# Weighing mutations in a minibinder against a Mop domain protein

The target is a Mop domain-containing protein from Methylobacterium.

Target sequence: MAAVELSVEAGPGTGLQLTVRAGGRTIGLPIDADQAARLGEALLAASVLCGPLCPPLPLGSRITRGRVPAASWRVGAIDRGRRPVLDVRLVSGAELSIMLTPDSAVACGEELAMTGRLALVPEDGPRN

Starting binder sequence: DPDAWKRLIEKLVERSKGNLILQTFFKQLEEIFEFRIAYYEELAKIEGQEVLEAAQQQVLDFLEAAEEVLLN

A model of the two together, with the target as the first chain:
Amino acid sequence: MAAVELSVEAGPGTGLQLTVRAGGRTIGLPIDADQAARLGEALLAASVLCGPLCPPLPLGSRITRGRVPAASWRVGAIDRGRRPVLDVRLVSGAELSIMLTPDSAVACGEELAMTGRLALVPEDGPRN
Amino acid sequence: DPDAWKRLIEKLVERSKGNLILQTFFKQLEEIFEFRIAYYEELAKIEGQEVLEAAQQQVLDFLEAAEEVLLN
Repeated sequence: MAAVELSVEAGPGTGLQLTVRAGGRTIGLPIDADQAARLGEALLAASVLCGPLCPPLPLGSRITRGRVPAASWRVGAIDRGRRPVLDVRLVSGAELSIMLTPDSAVACGEELAMTGRLALVPEDGPRN
Repeated sequence: DPDAWKRLIEKLVERSKGNLILQTFFKQLEEIFEFRIAYYEELAKIEGQEVLEAAQQQVLDFLEAAEEVLLN
């Protein structure tokens, strides 16, 4: 039986809490949305930096956010095609599912394609 | 003991040496707890030391549970 040992849950009212379950005990710590966002960003960045080929960081290093490499992606839609979704799997194995409005999905896709094409242009090659 | 939680979280960071995810988690908890305890230090001036002592105990209880789940 798998139990969730550490989680983010709805707390009292509209709040959030960080919850630990251990041996039948449940302990919650209220957190606000900014704290949850910063914790999430830090943990996602750390997940990429802890790979077997990454050099160790000094003890006490602060990891806050970073550009995380994607290993794969998938584009789809929900709500009968009305809500575009970009699913990204990071090299750490973590997954994010991001909804975009249709207009944002079109604009983002066009800019990403353009940026990708420019990045593929070779720099100055050897002289002919 | 108003600083017991800090000593415990420093212990947890040291125990998580070699595990960047756990170190990051405990360092972020330290920031959350510093903010929370500072809030209750100000609140205690109005409502009495009992609210600060309860907040300190809540933080300690959370850290002890996290140690059990994550490191033991």

All structures and binding effects here are computed rather than measured, so they may be mistaken.

## Trial 1

In what direction, if any, do the binder mutations Phe25 to Ala and Phe35 to Tyr move binding? Phe25 rests against target Leu6, Leu39 and Leu43, while Phe35 grazes target Gln35.

Predicted binding moves downward, and the starting design remains the current lead. The variant cannot be placed reliably on the target. Removing the ring at 25 may leave a hydrophobic hollow unfilled, though the two effects cannot be separated.

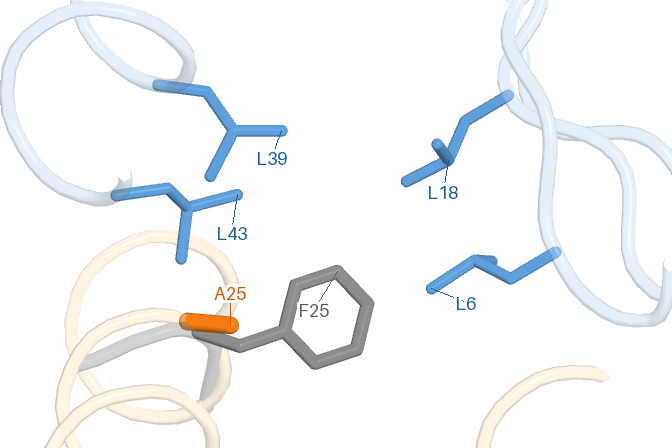
Phe25 to Ala is overlaid on the lead's pose, with the old side chain gray, the new one orange, and target Leu6, Leu18, Leu39 and Leu43 blue. Throughout, dashed lines are the polar contacts of just the one model drawn; the discussion ignores those that don't recur across predictions.

## Trial 2

Is a variant with Gln23 to Ile and Leu29 to Phe likely to gain or lose affinity? Binder Gln23 brushes target Leu59 and Gly60, and binder Leu29 lightly meets target Leu18 and Leu29.

It is predicted to lose affinity, so neither mutation is kept. Its binding arrangement is uncertain. Isoleucine's side chain cannot hydrogen-bond to the nearby target loop, and phenylalanine may be too bulky.

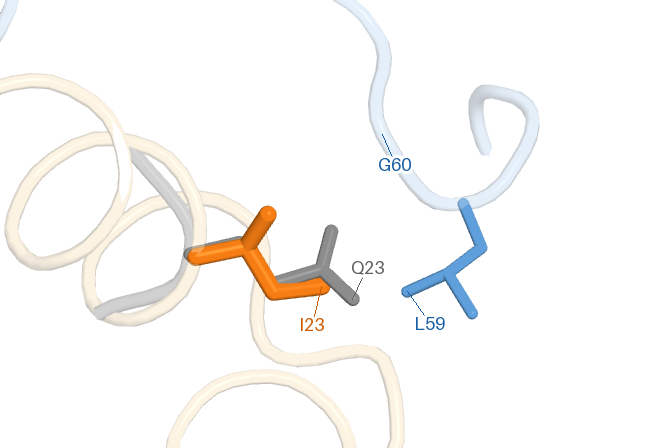
Gln23 to Ile is overlaid on the lead's pose beside target Leu59 and Gly60.

## Trial 3

Do Thr24 to Leu and Leu70 to Trp improve affinity? Thr24 sits against Ala42, Leu43 and Ala46 of a target helix, and Leu70 just reaches target Leu6.

No, predicted affinity drops, and the current lead stands. No dependable complex emerges. Small threonine may let the helices approach more closely than leucine does, although the large tryptophan could also be responsible.

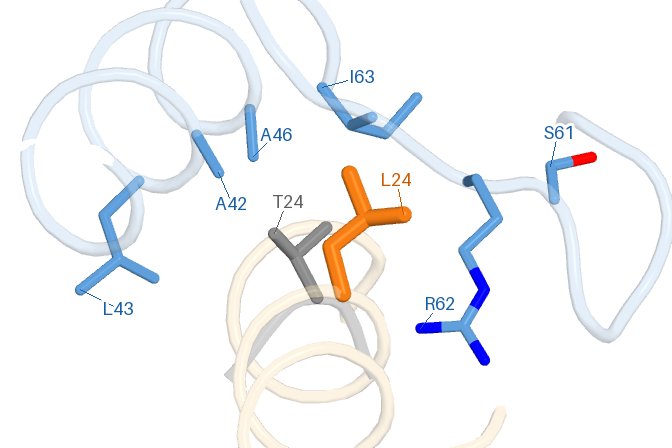
Thr24 to Leu is overlaid on the lead's pose near target Ala42, Leu43 and Ala46.

## Trial 4

Which way, if any, do Lys27 to Gln and Ala65 to Phe shift binding? Lys27 lies against the likewise positive target Arg62, sharing a backbone hydrogen bond, and Ala65 contacts target Val20 and Ile27.

Predicted binding moves sharply upward, and this variant becomes the current lead. Gln27 still rests on target Arg62 and hydrogen-bonds to the backbone of target Gly60, while Phe65 covers target Val20, Arg25 and Ile27. Binder Gln23 gains a hydrogen bond to the target's Ser61 backbone, though binder Gln58 loses one to target Gly28. Relief of charge repulsion and fuller hydrophobic packing may both contribute.

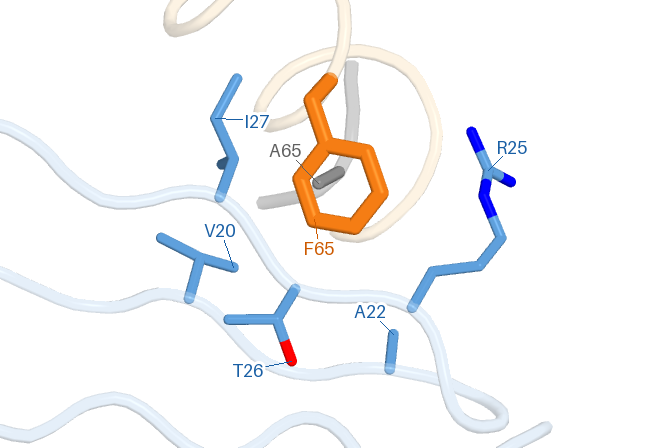
Ala65 to Phe is shown with target Val20, Ala22, Arg25 and Ile27.

## Trial 5

Is affinity likely to rise or fall with Phe62 to Trp and Val69 to Trp? Phe62 spans the target's strand residues Leu18, Val20, Ile27, Gly28 and Leu29, and Val69 meets target Val4 and Ala22.

It is predicted to fall steeply, and both mutations are discarded. The tryptophans reach the same residues as their predecessors, while binder Gln23 loses its bond to target Ser61. The contacts do little to explain so large a loss, though the bigger rings may strain the fit.

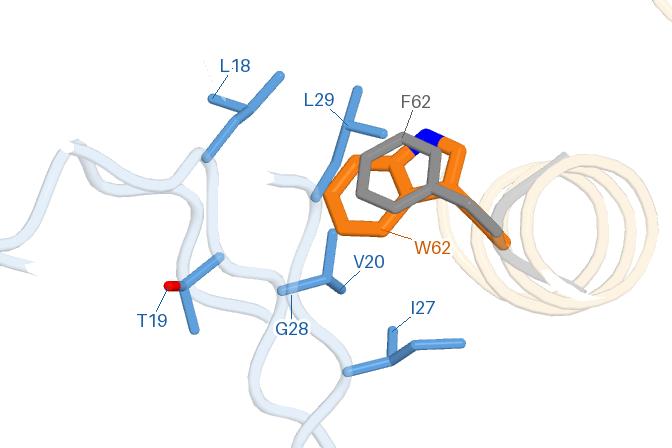
Phe62 to Trp appears among target Leu18, Val20, Ile27 and Leu29.

## Trial 6

Does pairing Leu29 to Tyr with Val69 to Trp strengthen binding? Binder Leu29 only skims target Leu18, whereas Val69 rests on target Val4 and Ala22.

No, modelled affinity drops greatly, leaving the current lead in place. The new contacts are unresolved. A second large loss involving Trp69 suggests that room there is limited, but each comes with another mutation.

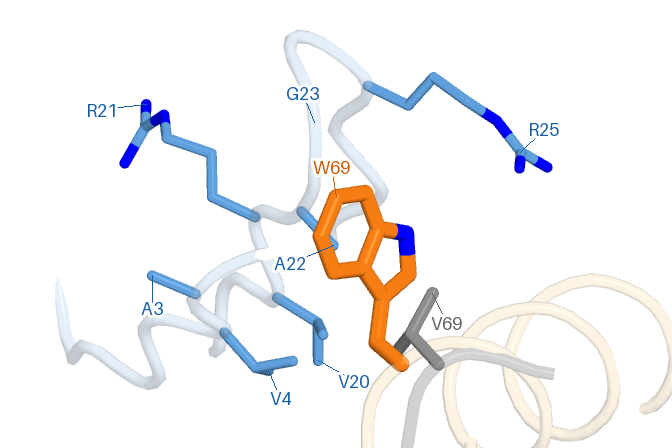
Val69 to Trp is overlaid on the lead's pose near target Val4, Val20 and Ala22.

## Trial 7

Where, if anywhere, do Thr24 to Ile and Phe62 to Trp take binding? Thr24 faces target Ala42, Leu43 and Ala46, and Phe62 lies across the target strands around Val20 and Ile27.

Predicted binding goes far downward, so the pair is dropped. The variant has no trustworthy placement. Both mutations enlarge residues already in close contact with the target, which makes crowding plausible.

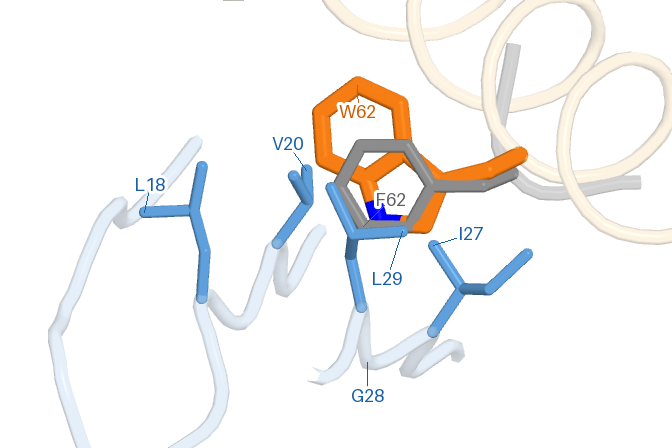
Phe62 to Trp is drawn with target Leu18, Val20, Ile27, Gly28 and Leu29.

## Trial 8

Should the binder gain or lose affinity with Phe33 to Val and Phe35 to Glu? Phe33 leans on target Leu29, and Phe35 grazes target Asp32 and Gln35.

It is expected to gain affinity, and both mutations join the current lead. Glu35 hydrogen-bonds to target Gln35 and forms a salt bridge with target Arg38, while Val33 keeps only faint contact with target Leu29. Replacing a little-used aromatic ring with a polar group may suit this edge of the site, but the valine could also matter.

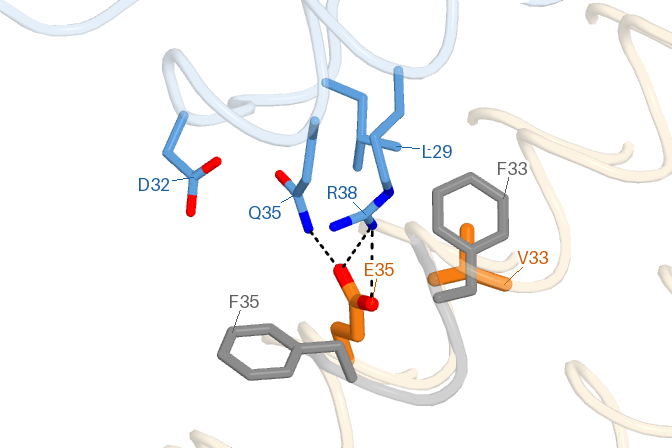
Phe35 to Glu and Phe33 to Val are shown with target Leu29, Asp32, Gln35 and Arg38.

## Trial 9

Can you tell whether Glu31 to Asp and Glu35 to Tyr improve affinity? Glu31 forms a salt bridge with target Arg62, and Glu35 engages target Gln35 and Arg38.

They do not: predicted affinity is about steady, and the current lead is retained. Asp31 preserves its salt bridge, Tyr35 merely brushes target Asp32 and Gln35, and binder Ile32 picks up target Ile31. The polar bonds of Glu35 therefore seem dispensable, unless other changes offset their loss.

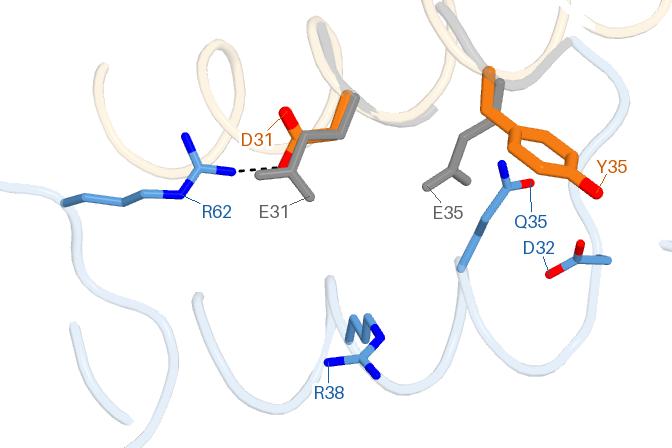
Glu35 to Tyr and Glu31 to Asp appear beside target Asp32, Gln35, Arg38 and Arg62.

## Trial 10

In what direction, if any, do Ile32 to Asp and Glu68 to Trp move binding? Ile32 sits against target Gln35, and Glu68 makes a salt bridge with target Arg25.

Computed binding moves steeply downward, and neither mutation is carried forward. The bound geometry is unclear. Tryptophan cannot keep the salt bridge, and aspartate may pay a price for shedding water where isoleucine sat.

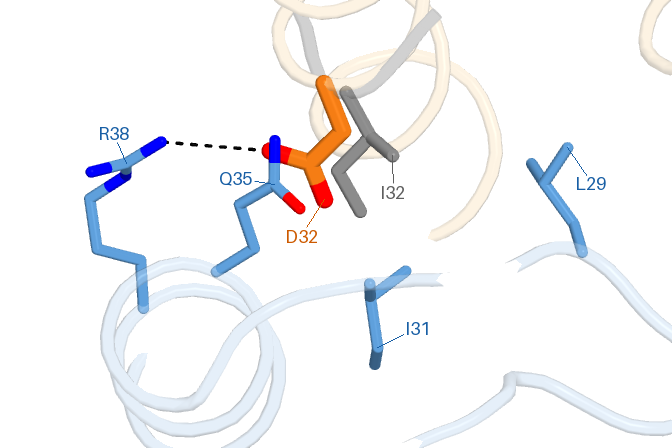
Ile32 to Asp is shown near target Leu29, Ile31, Gln35 and Arg38.

## Trial 11

Is a variant with Arg36 to Val and Phe62 to His likely to bind more tightly or more loosely? Arg36 rests on target Pro30, and Phe62 covers the target patch that includes Leu18, Val20 and Ile27.

It is predicted to bind much more loosely, so the current lead holds. There is no reliable structure to inspect. Smaller, more polar histidine probably suits the oily patch poorly, and shortening residue 36 may add to the cost.

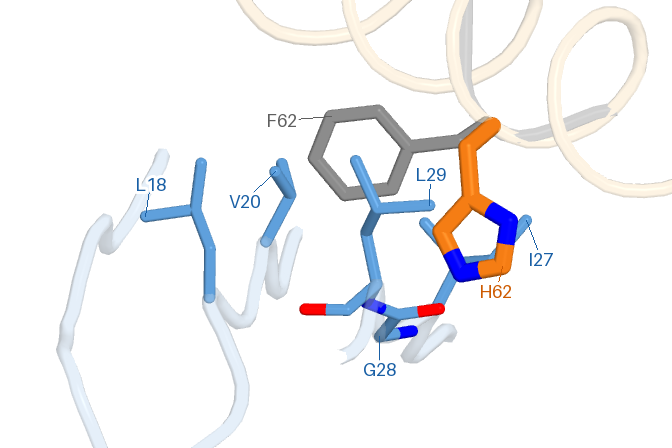
Phe62 to His is overlaid on the lead's pose among target Leu18, Val20, Ile27 and Leu29.

## Trial 12

Do Glu31 to Lys and Ile32 to Tyr raise affinity? Glu31 pairs with target Arg62, while Ile32 contacts target Gln35.

No, predicted affinity drops, and the variant is set aside. Tyr32 still meets target Gln35, but Lys31 loses the salt bridge and puts a positive charge near target Arg38. The charge reversal is a likely contributor, even though binder Glu30 takes over the pairing with target Arg62.

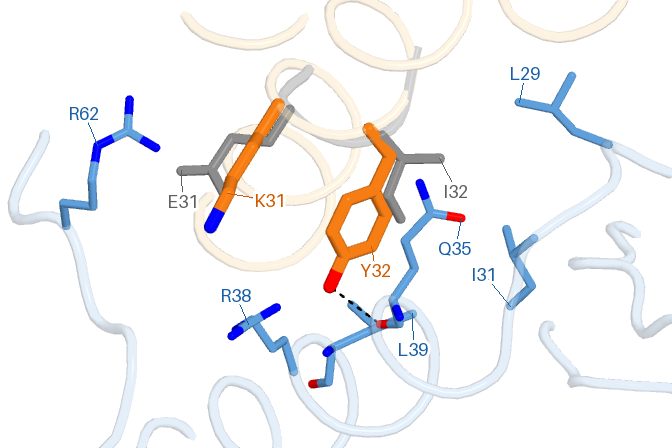
Ile32 to Tyr and Glu31 to Lys are drawn with target Gln35, Arg38 and Arg62.

## Trial 13

Which way, if any, does binding go with Glu31 to Tyr and Phe65 to Asn? Glu31 bridges to target Arg62, and Phe65 lies over target Val20, Arg25 and Ile27.

It goes downward in the prediction, leaving the current lead unchanged. Tyr31 hardly reaches target Arg62, and Asn65 retains only target Ile27. Binder Leu70 also loses target Val4. The missing charge pair and the reduced hydrophobic cover could each be costly.

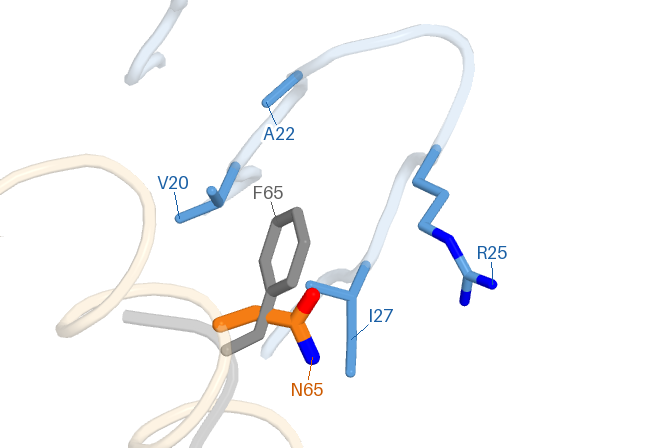
Phe65 to Asn appears with target Val20, Ala22, Arg25 and Ile27.

## Trial 14

Are Leu20 to Arg and Thr24 to Val likely to add or cost affinity? Leu20 nestles among target Leu49, Cys50, Leu57 and Ile63, and Thr24 meets target Ala42, Leu43 and Ala46.

They are predicted to cost affinity and are not kept. Arg20 holds on to target Cys50 alone, Val24 trades target Leu43 for Ile63, and binder Ile21 loses target Ser47 and Cys50. A charged side chain probably fits this hydrophobic pocket badly, though valine's share is unknown.

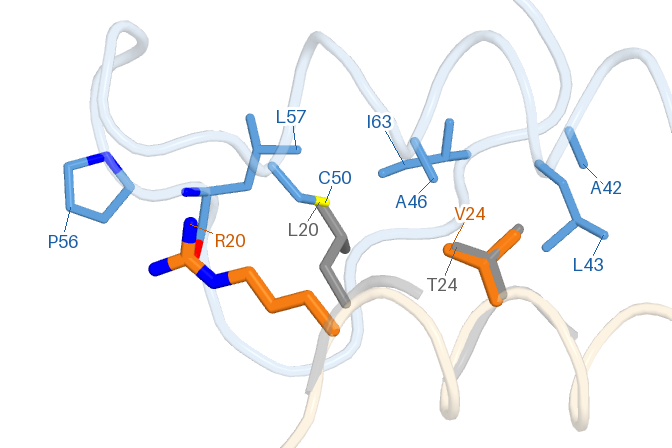
Leu20 to Arg and Thr24 to Val are shown with target Ala42, Ala46, Cys50, Leu57 and Ile63.

## Trial 15

Does affinity improve with Lys17 to Val and Phe62 to Pro? Lys17, in a binder loop, touches target Gly60, and Phe62 extends from the binder's third helix across the target strands.

No, computed affinity drops heavily, and the current lead stays. Val17 shifts to target Leu59, and Pro62 contacts only target Ile27. Losing the ring's broad packing is a likely cause, and proline may also distort the helix.

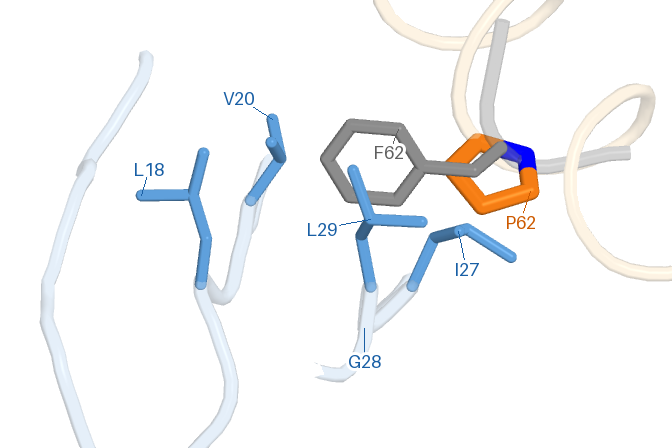
Phe62 to Pro is drawn beside target Leu18, Val20, Ile27 and Leu29.

## Trial 16

In what direction, if any, do Leu20 to Ile and Gln23 to His move binding? Leu20 contacts target Leu49, Cys50, Leu57 and Ile63, and Gln23 hydrogen-bonds to the target backbone at Gly60 and Ser61.

Predicted binding stays roughly put, and so does the current lead. Ile20 keeps target Cys50 and Ile63. His23 keeps the bond to target Gly60, although binder Gln27 loses its own. Preserving hydrophobic character at 20 and hydrogen bonding at 23 may be enough.

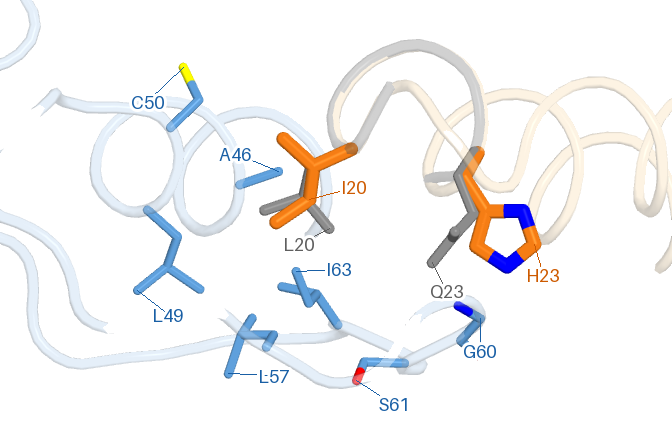
Leu20 to Ile and Gln23 to His appear with target Leu49, Cys50, Gly60, Ser61 and Ile63.

## The best design and what the target favors

The best design comes from trial 8 and is predicted to bind far better than the start. It carries Lys27 to Gln, Phe33 to Val, Phe35 to Glu and Ala65 to Phe.

Final binder sequence: DPDAWKRLIEKLVERSKGNLILQTFFQQLEEIVEERIAYYEELAKIEGQEVLEAAQQQVLDFLEFAEEVLLN

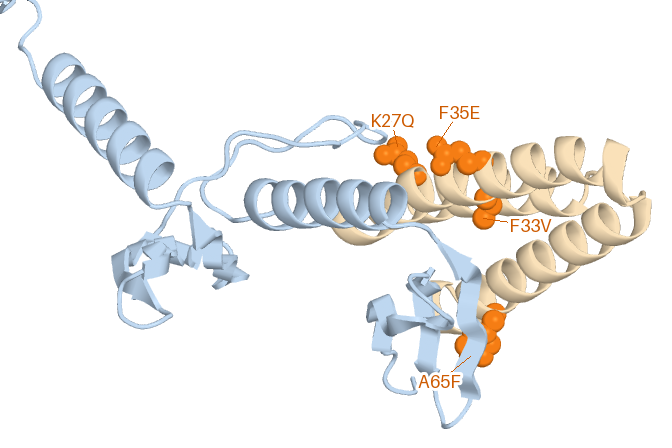
The whole final complex shows the target in pale blue and the binder in pale orange, with side chains that differ from the start as orange spheres.

Because the mutations come in pairs, preferences at single positions are inferences. On the binder's third helix, the predictions favor phenylalanines at 62 and 65 over the target's hydrophobic strands, a compact valine at 69, and Glu68 opposite target Arg25.

On the second helix, they favor an aliphatic residue at 20, small Thr24 against the target helix, and hydrophobic Phe25 and Ile32. Neutral hydrogen-bonding side chains at 23 and 27 suit the target loop around Gly60, and either acidic residue at 31 pairs with target Arg62. Position 35 appears more permissive.

The predictions argue against positive charge near target Arg38 and Arg62, charged residues at binder positions 20 and 32, extra bulk at 24, 29 and 69, and replacing Phe62 with tryptophan, histidine or proline.